User: A tryptophan sits among the helices that form the binding site on this target, an HPt domain-containing protein from Streptomyces. I have a 63-residue minibinder for it.

The target sequence is: MHDPTPYAIHLADSIAIQLGQLSELLAQASPQQAAQILGQVLDLDDGILGRITGLMSTGSRFAKTHSERGILPPAVWLAVGRAANELDAVGRDLDEHVGTLRALAEAPVSTRSASPAPVASALVVRRRR

The starting binder is: GGLNMGFFTEEDVEEFKKLYLSFFGENPDELFEELEEIEDPDENLKAFNEVVRAIIKREKELQ

Co-folded model of the target and the binder:
């Protein structure tokens, strides 16, 4: 019998530990290094946020199947699916600032950044009903 | 416009409508038509997610 569950749980624990280590590295980084690290984290295709979003989307499909079978309440499917949507929206909102991070990551080496104020920014449009 | 349902499929949205009717006793069609009128795709998605959240809360209240 080949049960991958213990491996998958170990993998999840390892990922959580590595995220903590990455946070420590980010906190200690120079401005240019921090911008490079954060830019990688926020990459829509290959970044950590995008991967977590995809994981939630996969979890939602699992939860829907088992909700249809009466094994899980619909709330689980709905909550995980909504979470995937919200994470994706956050990722897209943060993507507006990747150009600013890239500029800082590529700035000439100095004790302080000389980059101009970022051009991007918009008032968040509140929902209307 | 159209509804921005994010990762949910059209089949999922049809199930949402059934759950909404079951949980609230109200036909959701007019509500979803209003959501589709929101021009900003990000605002459209946020409003859709609030309906999803409302269904989740209602299920909890009925238990």

How do they fit together?

Model: The binder's first helix lies against that tryptophan, target W77, its third helix runs along target L78, R82 and N85, and an early loop adds two phenylalanines. All structures and outcomes here are computed predictions, with no laboratory measurement behind them. Each mutant is compared with the parent, the best design so far.

User: Binder K46, in the third helix, has no steady target contact. Is predicted binding preserved, improved or reduced following K46→R?

Model: Preserved. Arginine finds no lasting partner either, which probably explains why the swap matters so little. The parent keeps K46.

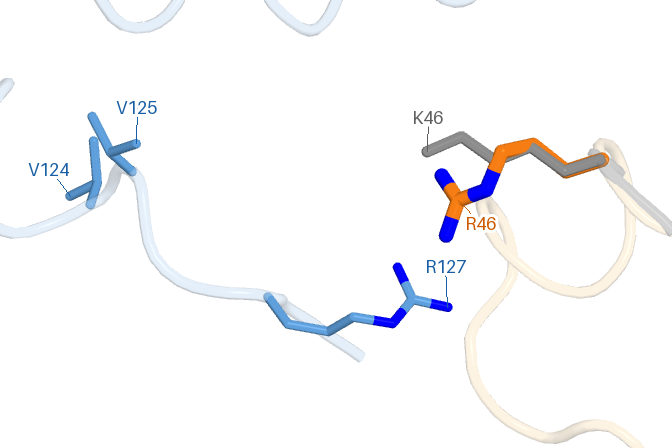
Binder K46→R is shown with target V124, V125 and R127, with the old side chain gray, the new one orange and target residues blue. Here and below, any dashes link polar atoms that lie close in one sampled model; some don't hold up in repeat predictions, and the text doesn't count them.

User: Binder N49, on the same helix, rests against target R82, makes a backbone hydrogen bond with it, and hydrogen-bonds to target N85. Does the N49→T mutant bind more tightly in the prediction?

Model: No, it is predicted to bind less tightly, so N49 stays. No reliable bound arrangement emerges. Threonine is shorter and branched, and may be unable to reach N85 as the amide does.

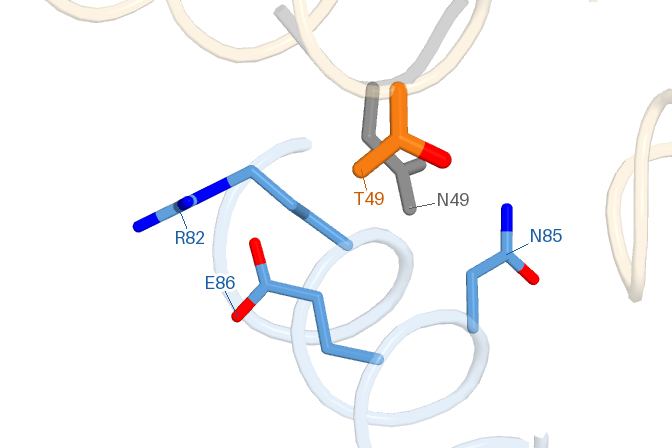
Binder N49→T is shown with target R82, N85 and E86.

User: Binder E15, in the first helix, lies against target W77. Summarise the predicted consequence of E15→W.

Model: Enhanced binding is expected, and this becomes the parent. The new ring touches target E68 as well as W77, and that broader packing plausibly helps. Nearby, binder F8 trades target N85 for L78, while binder L19 gains contact with W77 and binder F16 loses it.

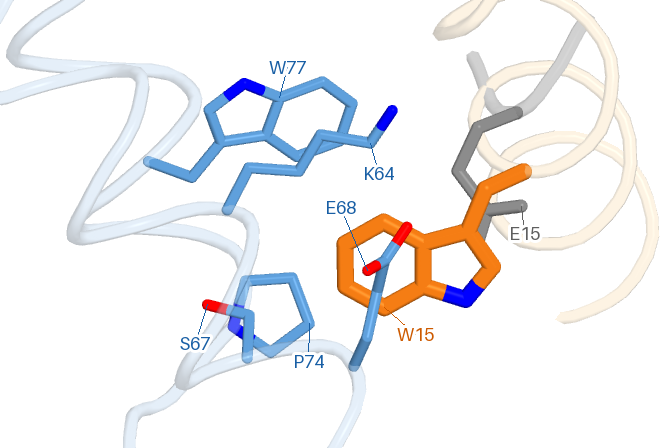
Binder E15→W is shown with target K64, E68, P74 and W77.

User: Binder W15 touches target E68 and W77, and I56, in the third helix, covers target A75, L78 and A79. After W15→H/I56→Q, how well does the binder bind?

Model: Far less well, the prediction suggests, and the parent stands. The mutant cannot be placed with confidence. A smaller ring and a polar amide could both weaken nonpolar packing, but their effects cannot be separated here.

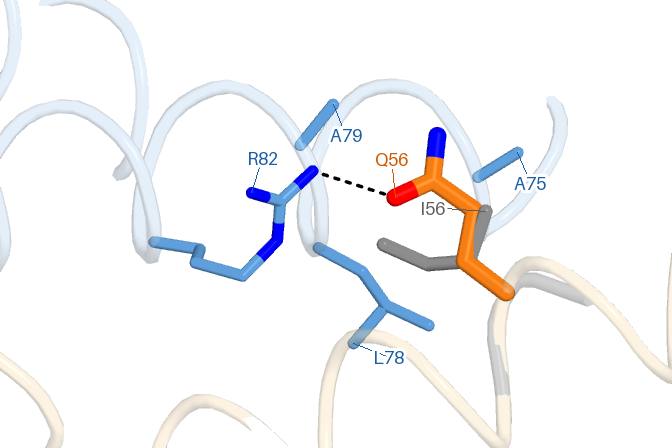
Binder I56→Q is shown with target A75, L78, A79 and R82.

User: Binder R53, in the third helix, leans on target R82 despite their shared positive charge. Does R53→Y preserve, improve or reduce predicted binding?

Model: It preserves it, and the parent is unchanged. Tyrosine also lies against R82, without the like charge. Relieving that repulsion apparently brings little by itself.

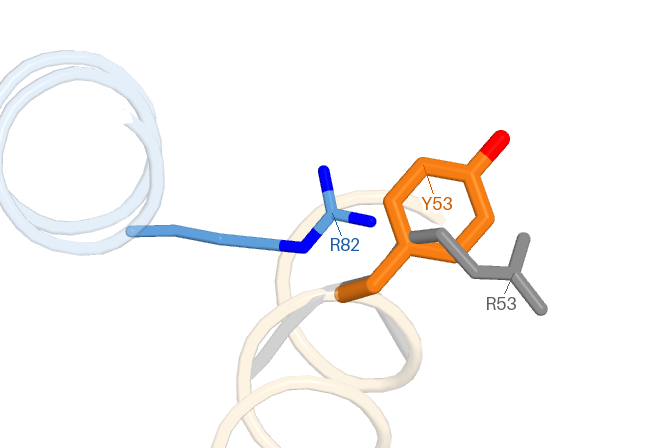
Binder R53→Y is shown with target R82.

User: Binder F16, in the first helix, now contacts only target L78. Is F16→I expected to bind more tightly than the parent?

Model: Yes, tighter binding is predicted, and I16 is carried forward. Isoleucine touches both target W77 and L78. Its compact, branched shape may fit between these hydrophobic neighbours better than a flat ring does.

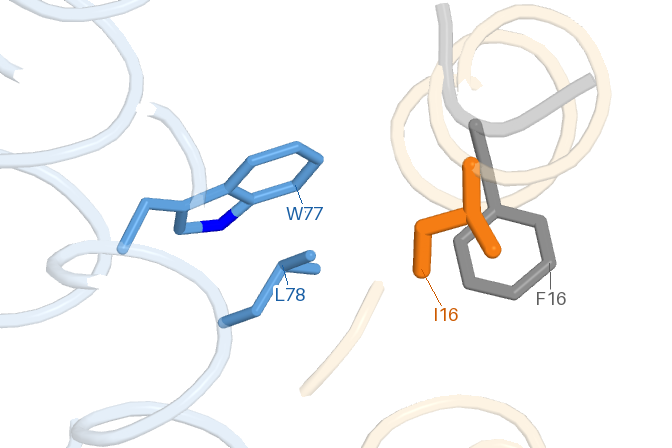
Binder F16→I is shown with target W77 and L78.

User: Binder F23, late in the first helix, makes no consistent target contact. Sum up what F23→E does to binding.

Model: Predicted binding is unaltered, so the parent keeps F23. Glutamate also stays clear of the target, which may be why a charge is tolerated. Binder E59 loses contact with target P74 at no evident cost.

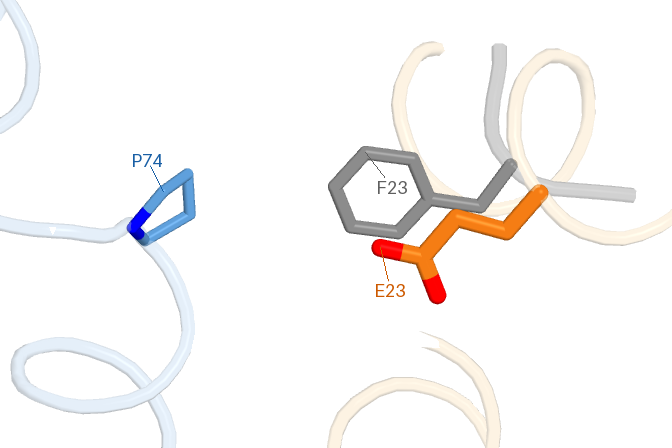
Binder F23→E is shown with target P74.

User: Binder I56 sits on target A75, L78 and A79. How well does the binder bind after I56→M?

Model: Probably less well, by the prediction, so I56 remains. Methionine keeps L78 and A79 but misses A75, and binder F8 slips off target L78. This patch of small and aliphatic residues seems to suit branched isoleucine better than a flexible chain.

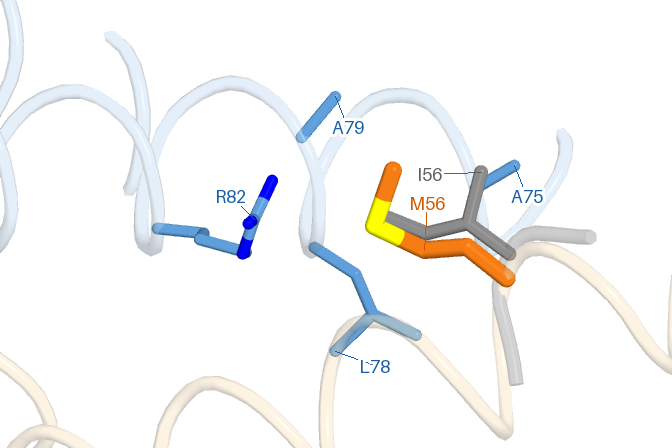
Binder I56→M is shown with target A75, L78, A79 and R82.

User: Binder M5, in the loop, makes a backbone hydrogen bond to target N85. Binder D12, in the first helix, touches target W77 and forms a salt bridge with target K64. Is predicted binding preserved, improved or reduced following M5→Q/D12→Q?

Model: Greatly reduced, and neither edit is kept. The binder's position becomes uncertain. Losing the charge that pairs with K64 is a plausible cause, since a backbone bond need not depend on the side chain, but neither edit is tested alone.

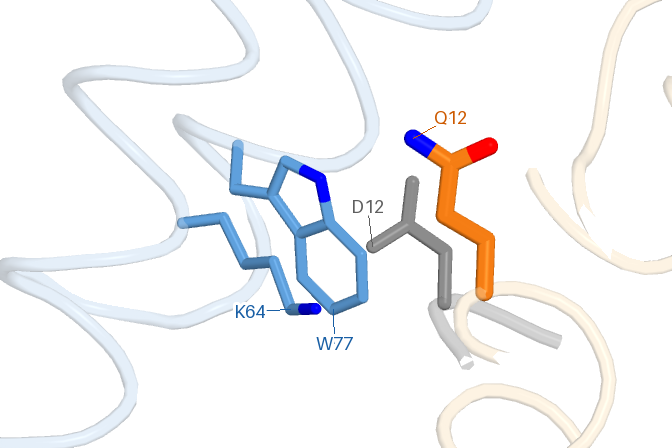
Binder D12→Q is shown with target K64 and W77, with the mutant laid onto the parent's pose.

User: Binder F8, in the loop, nestles against target W77, L78 and G81, while D12 meets target K64 and W77. Does F8→E/D12→V bind more tightly in the prediction?

Model: No, its predicted binding is far weaker, so the parent stays. There is no trustworthy complex to inspect. A charge facing a hydrophobic patch and the removal of a salt bridge could each contribute.

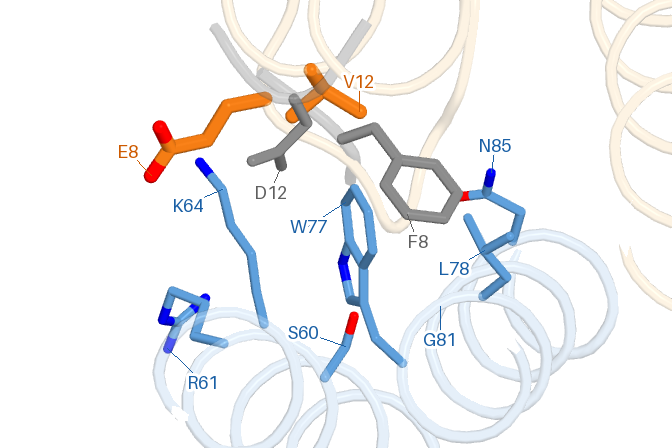
Binder F8→E/D12→V is laid onto the parent's pose, with target residues including R61, K64, W77, L78 and G81.

User: Binder F7 spans target T53, S57, A84, N85 and D88, with a backbone hydrogen bond to N85. Its neighbour F8 covers target W77, L78 and G81. Summarise the consequence of F7→I/F8→I.

Model: Sharply reduced binding is predicted, and both phenylalanines stay. The mutant finds no convincing placement. Isoleucine is still hydrophobic, so the reach or flat shape of one or both rings probably matters.

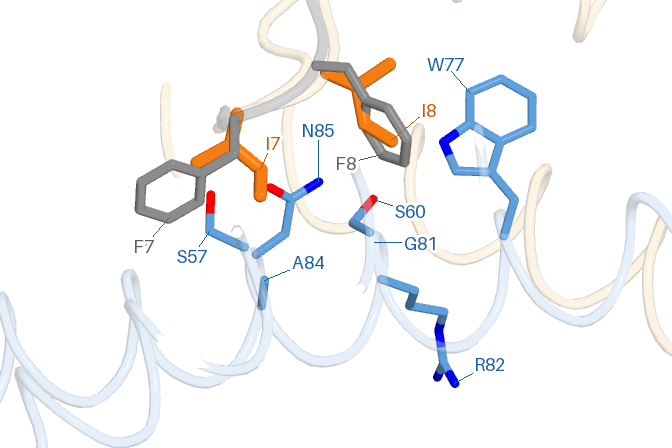
Binder F7→I/F8→I is shown with target S57, W77, G81, A84 and N85.

User: Binder F23 has no steady partner, while E50, in the third helix, forms a salt bridge with target R82 in this parent. After F23→T/E50→Y, how well does the binder bind?

Model: It is expected to bind less well, and both edits are dropped. Neither new residue holds a target contact, and binder E59 loses target P74 and A75, including its hydrogen bond. Since position 23 tolerates glutamate, suspicion falls on the change at 50, though that is not isolated.

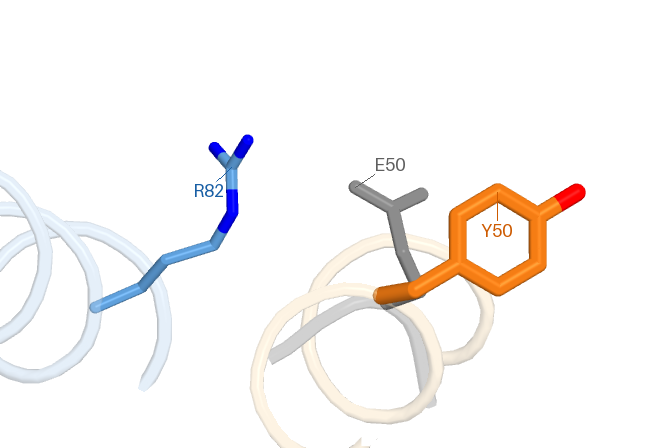
Binder E50→Y is shown with target R82.

User: Binder F23 remains off the target, and R53 lies against the like-charged target R82. Is predicted binding preserved, improved or reduced with F23→Y/R53→Y?

Model: Improved, making this the parent. Y23 only grazes target P74, and Y53 rests on R82. R53→Y alone is neutral in an earlier parent, so the gain may involve Y23 or the combination. The contacts do not settle it.

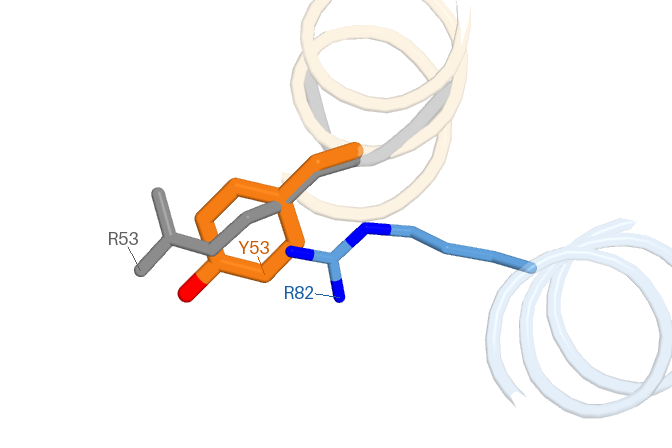
Binder R53→Y is shown with target R82.

User: Binder M5 has its backbone bond to target N85, and W15 lies on target E68 and W77. Is M5→T/W15→D predicted to bind more tightly than the parent?

Model: Yes, and both edits are carried forward. T5 keeps the backbone bond. D15 touches target W77 and K64 and forms a salt bridge with the lysine, although it sits near the negative E68. Binder F8 and E50 regain target R82, while binder E11 loses a bridge to K64 and binder D42 is no longer close to the like-charged target D93. Pairing D15 with K64 may repay the loss of the ring, but neither edit can take sole credit.

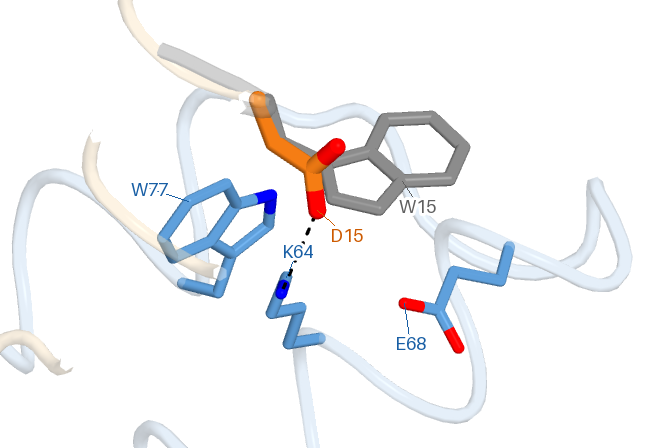
Binder W15→D is shown with target K64, E68 and W77.

User: Binder Y23 brushes target P74, and L45, in the third helix, contacts target N85. What is the consequence of Y23→R/L45→K?

Model: Reduced predicted binding, so the parent holds. R23 still skims P74. K45 keeps N85 and gains a salt bridge with target D88, but comes near the positive target R92. Binder I56 and E59 both lose target A75. The repulsion and lost contacts may outweigh the new bridge.

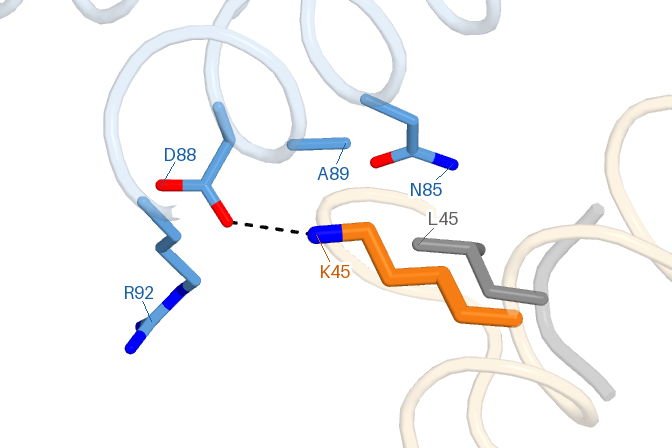
Binder L45→K is shown with target N85, D88, A89 and R92.

User: Binder T5 makes the backbone bond to target N85, and L19, in the first helix, rests on target P74. How well does the binder bind after T5→R/L19→A?

Model: Probably less well, according to the prediction, and neither edit is kept. R5 retains the bond, but A19 no longer reaches the target. Binder F8 and I55 also lose target L78, and I56 loses target A75. Shortening the leucine may loosen this hydrophobic cluster, though R5 could contribute.

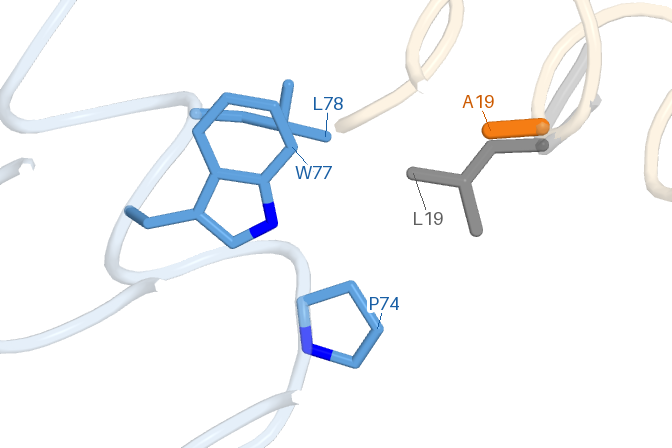
Binder L19→A is shown with target P74, W77 and L78.

User: Binder G6, in the loop, makes only glancing contact with target N85. Is predicted binding preserved, improved or reduced following G6→I?

Model: Reduced, so G6 stays. Isoleucine presses against target D88, and binder D42 again approaches target D93. A nonpolar group is a poor partner for aspartate, and the loop may need glycine's flexibility.

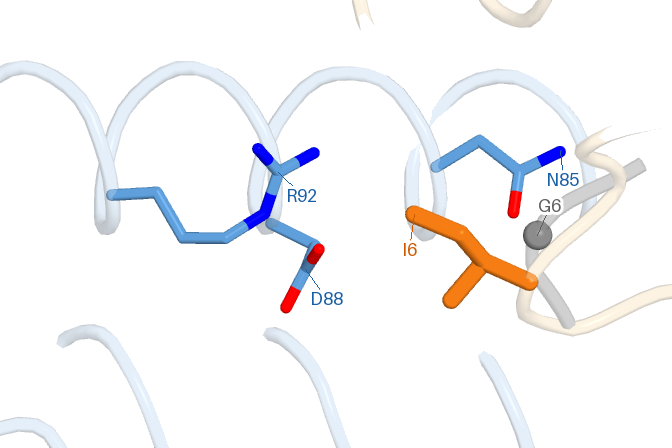
Binder G6→I is shown with target N85, D88 and R92.

User: Which design ranks highest overall?

Model: The one that differs from the start by M5→T/E15→D/F16→I/F23→Y/R53→Y. It is predicted to bind far better than the starting binder, with a confidently modelled interface.

Its sequence is: GGLNTGFFTEEDVEDIKKLYLSYFGENPDELFEELEEIEDPDENLKAFNEVVYAIIKREKELQ

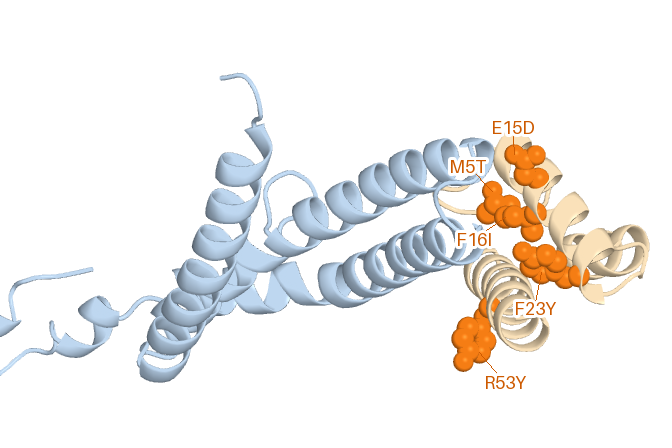
The whole final complex is shown with the target pale blue, the binder pale orange and the side chains that differ from the start as orange spheres.

User: What does this target want from a binder?

Model: The predictions favor a hydrophobic centre. Binder F7 spreads over the patch around target A84, F8 and I16 meet target W77 and L78, and L19 covers target P74. Binder V52, I55 and I56 gather around L78, with branched I56 also reaching target A75.

Around that centre, they favor acidic side chains facing the target's basic ones: binder D12 with R61 and K64, D15 with K64, E50 with R82, and D42 with R92. Target N85 takes hydrogen bonds from binder N49 and the loop backbone, while binder E59 bonds to the backbone of target A75. Tyrosines at binder positions 23 and 53 are favored as a pair, for unclear reasons.

The predictions argue against threonine at binder position 49, methionine at 56 and isoleucine at 6. Paired edits also caution against shrinking L19, removing the acid at 50 or placing lysine at 45. The largest predicted losses come from pairs that replace the loop's phenylalanines, neutralise D12 or make position 56 polar, so those features are the safest to keep.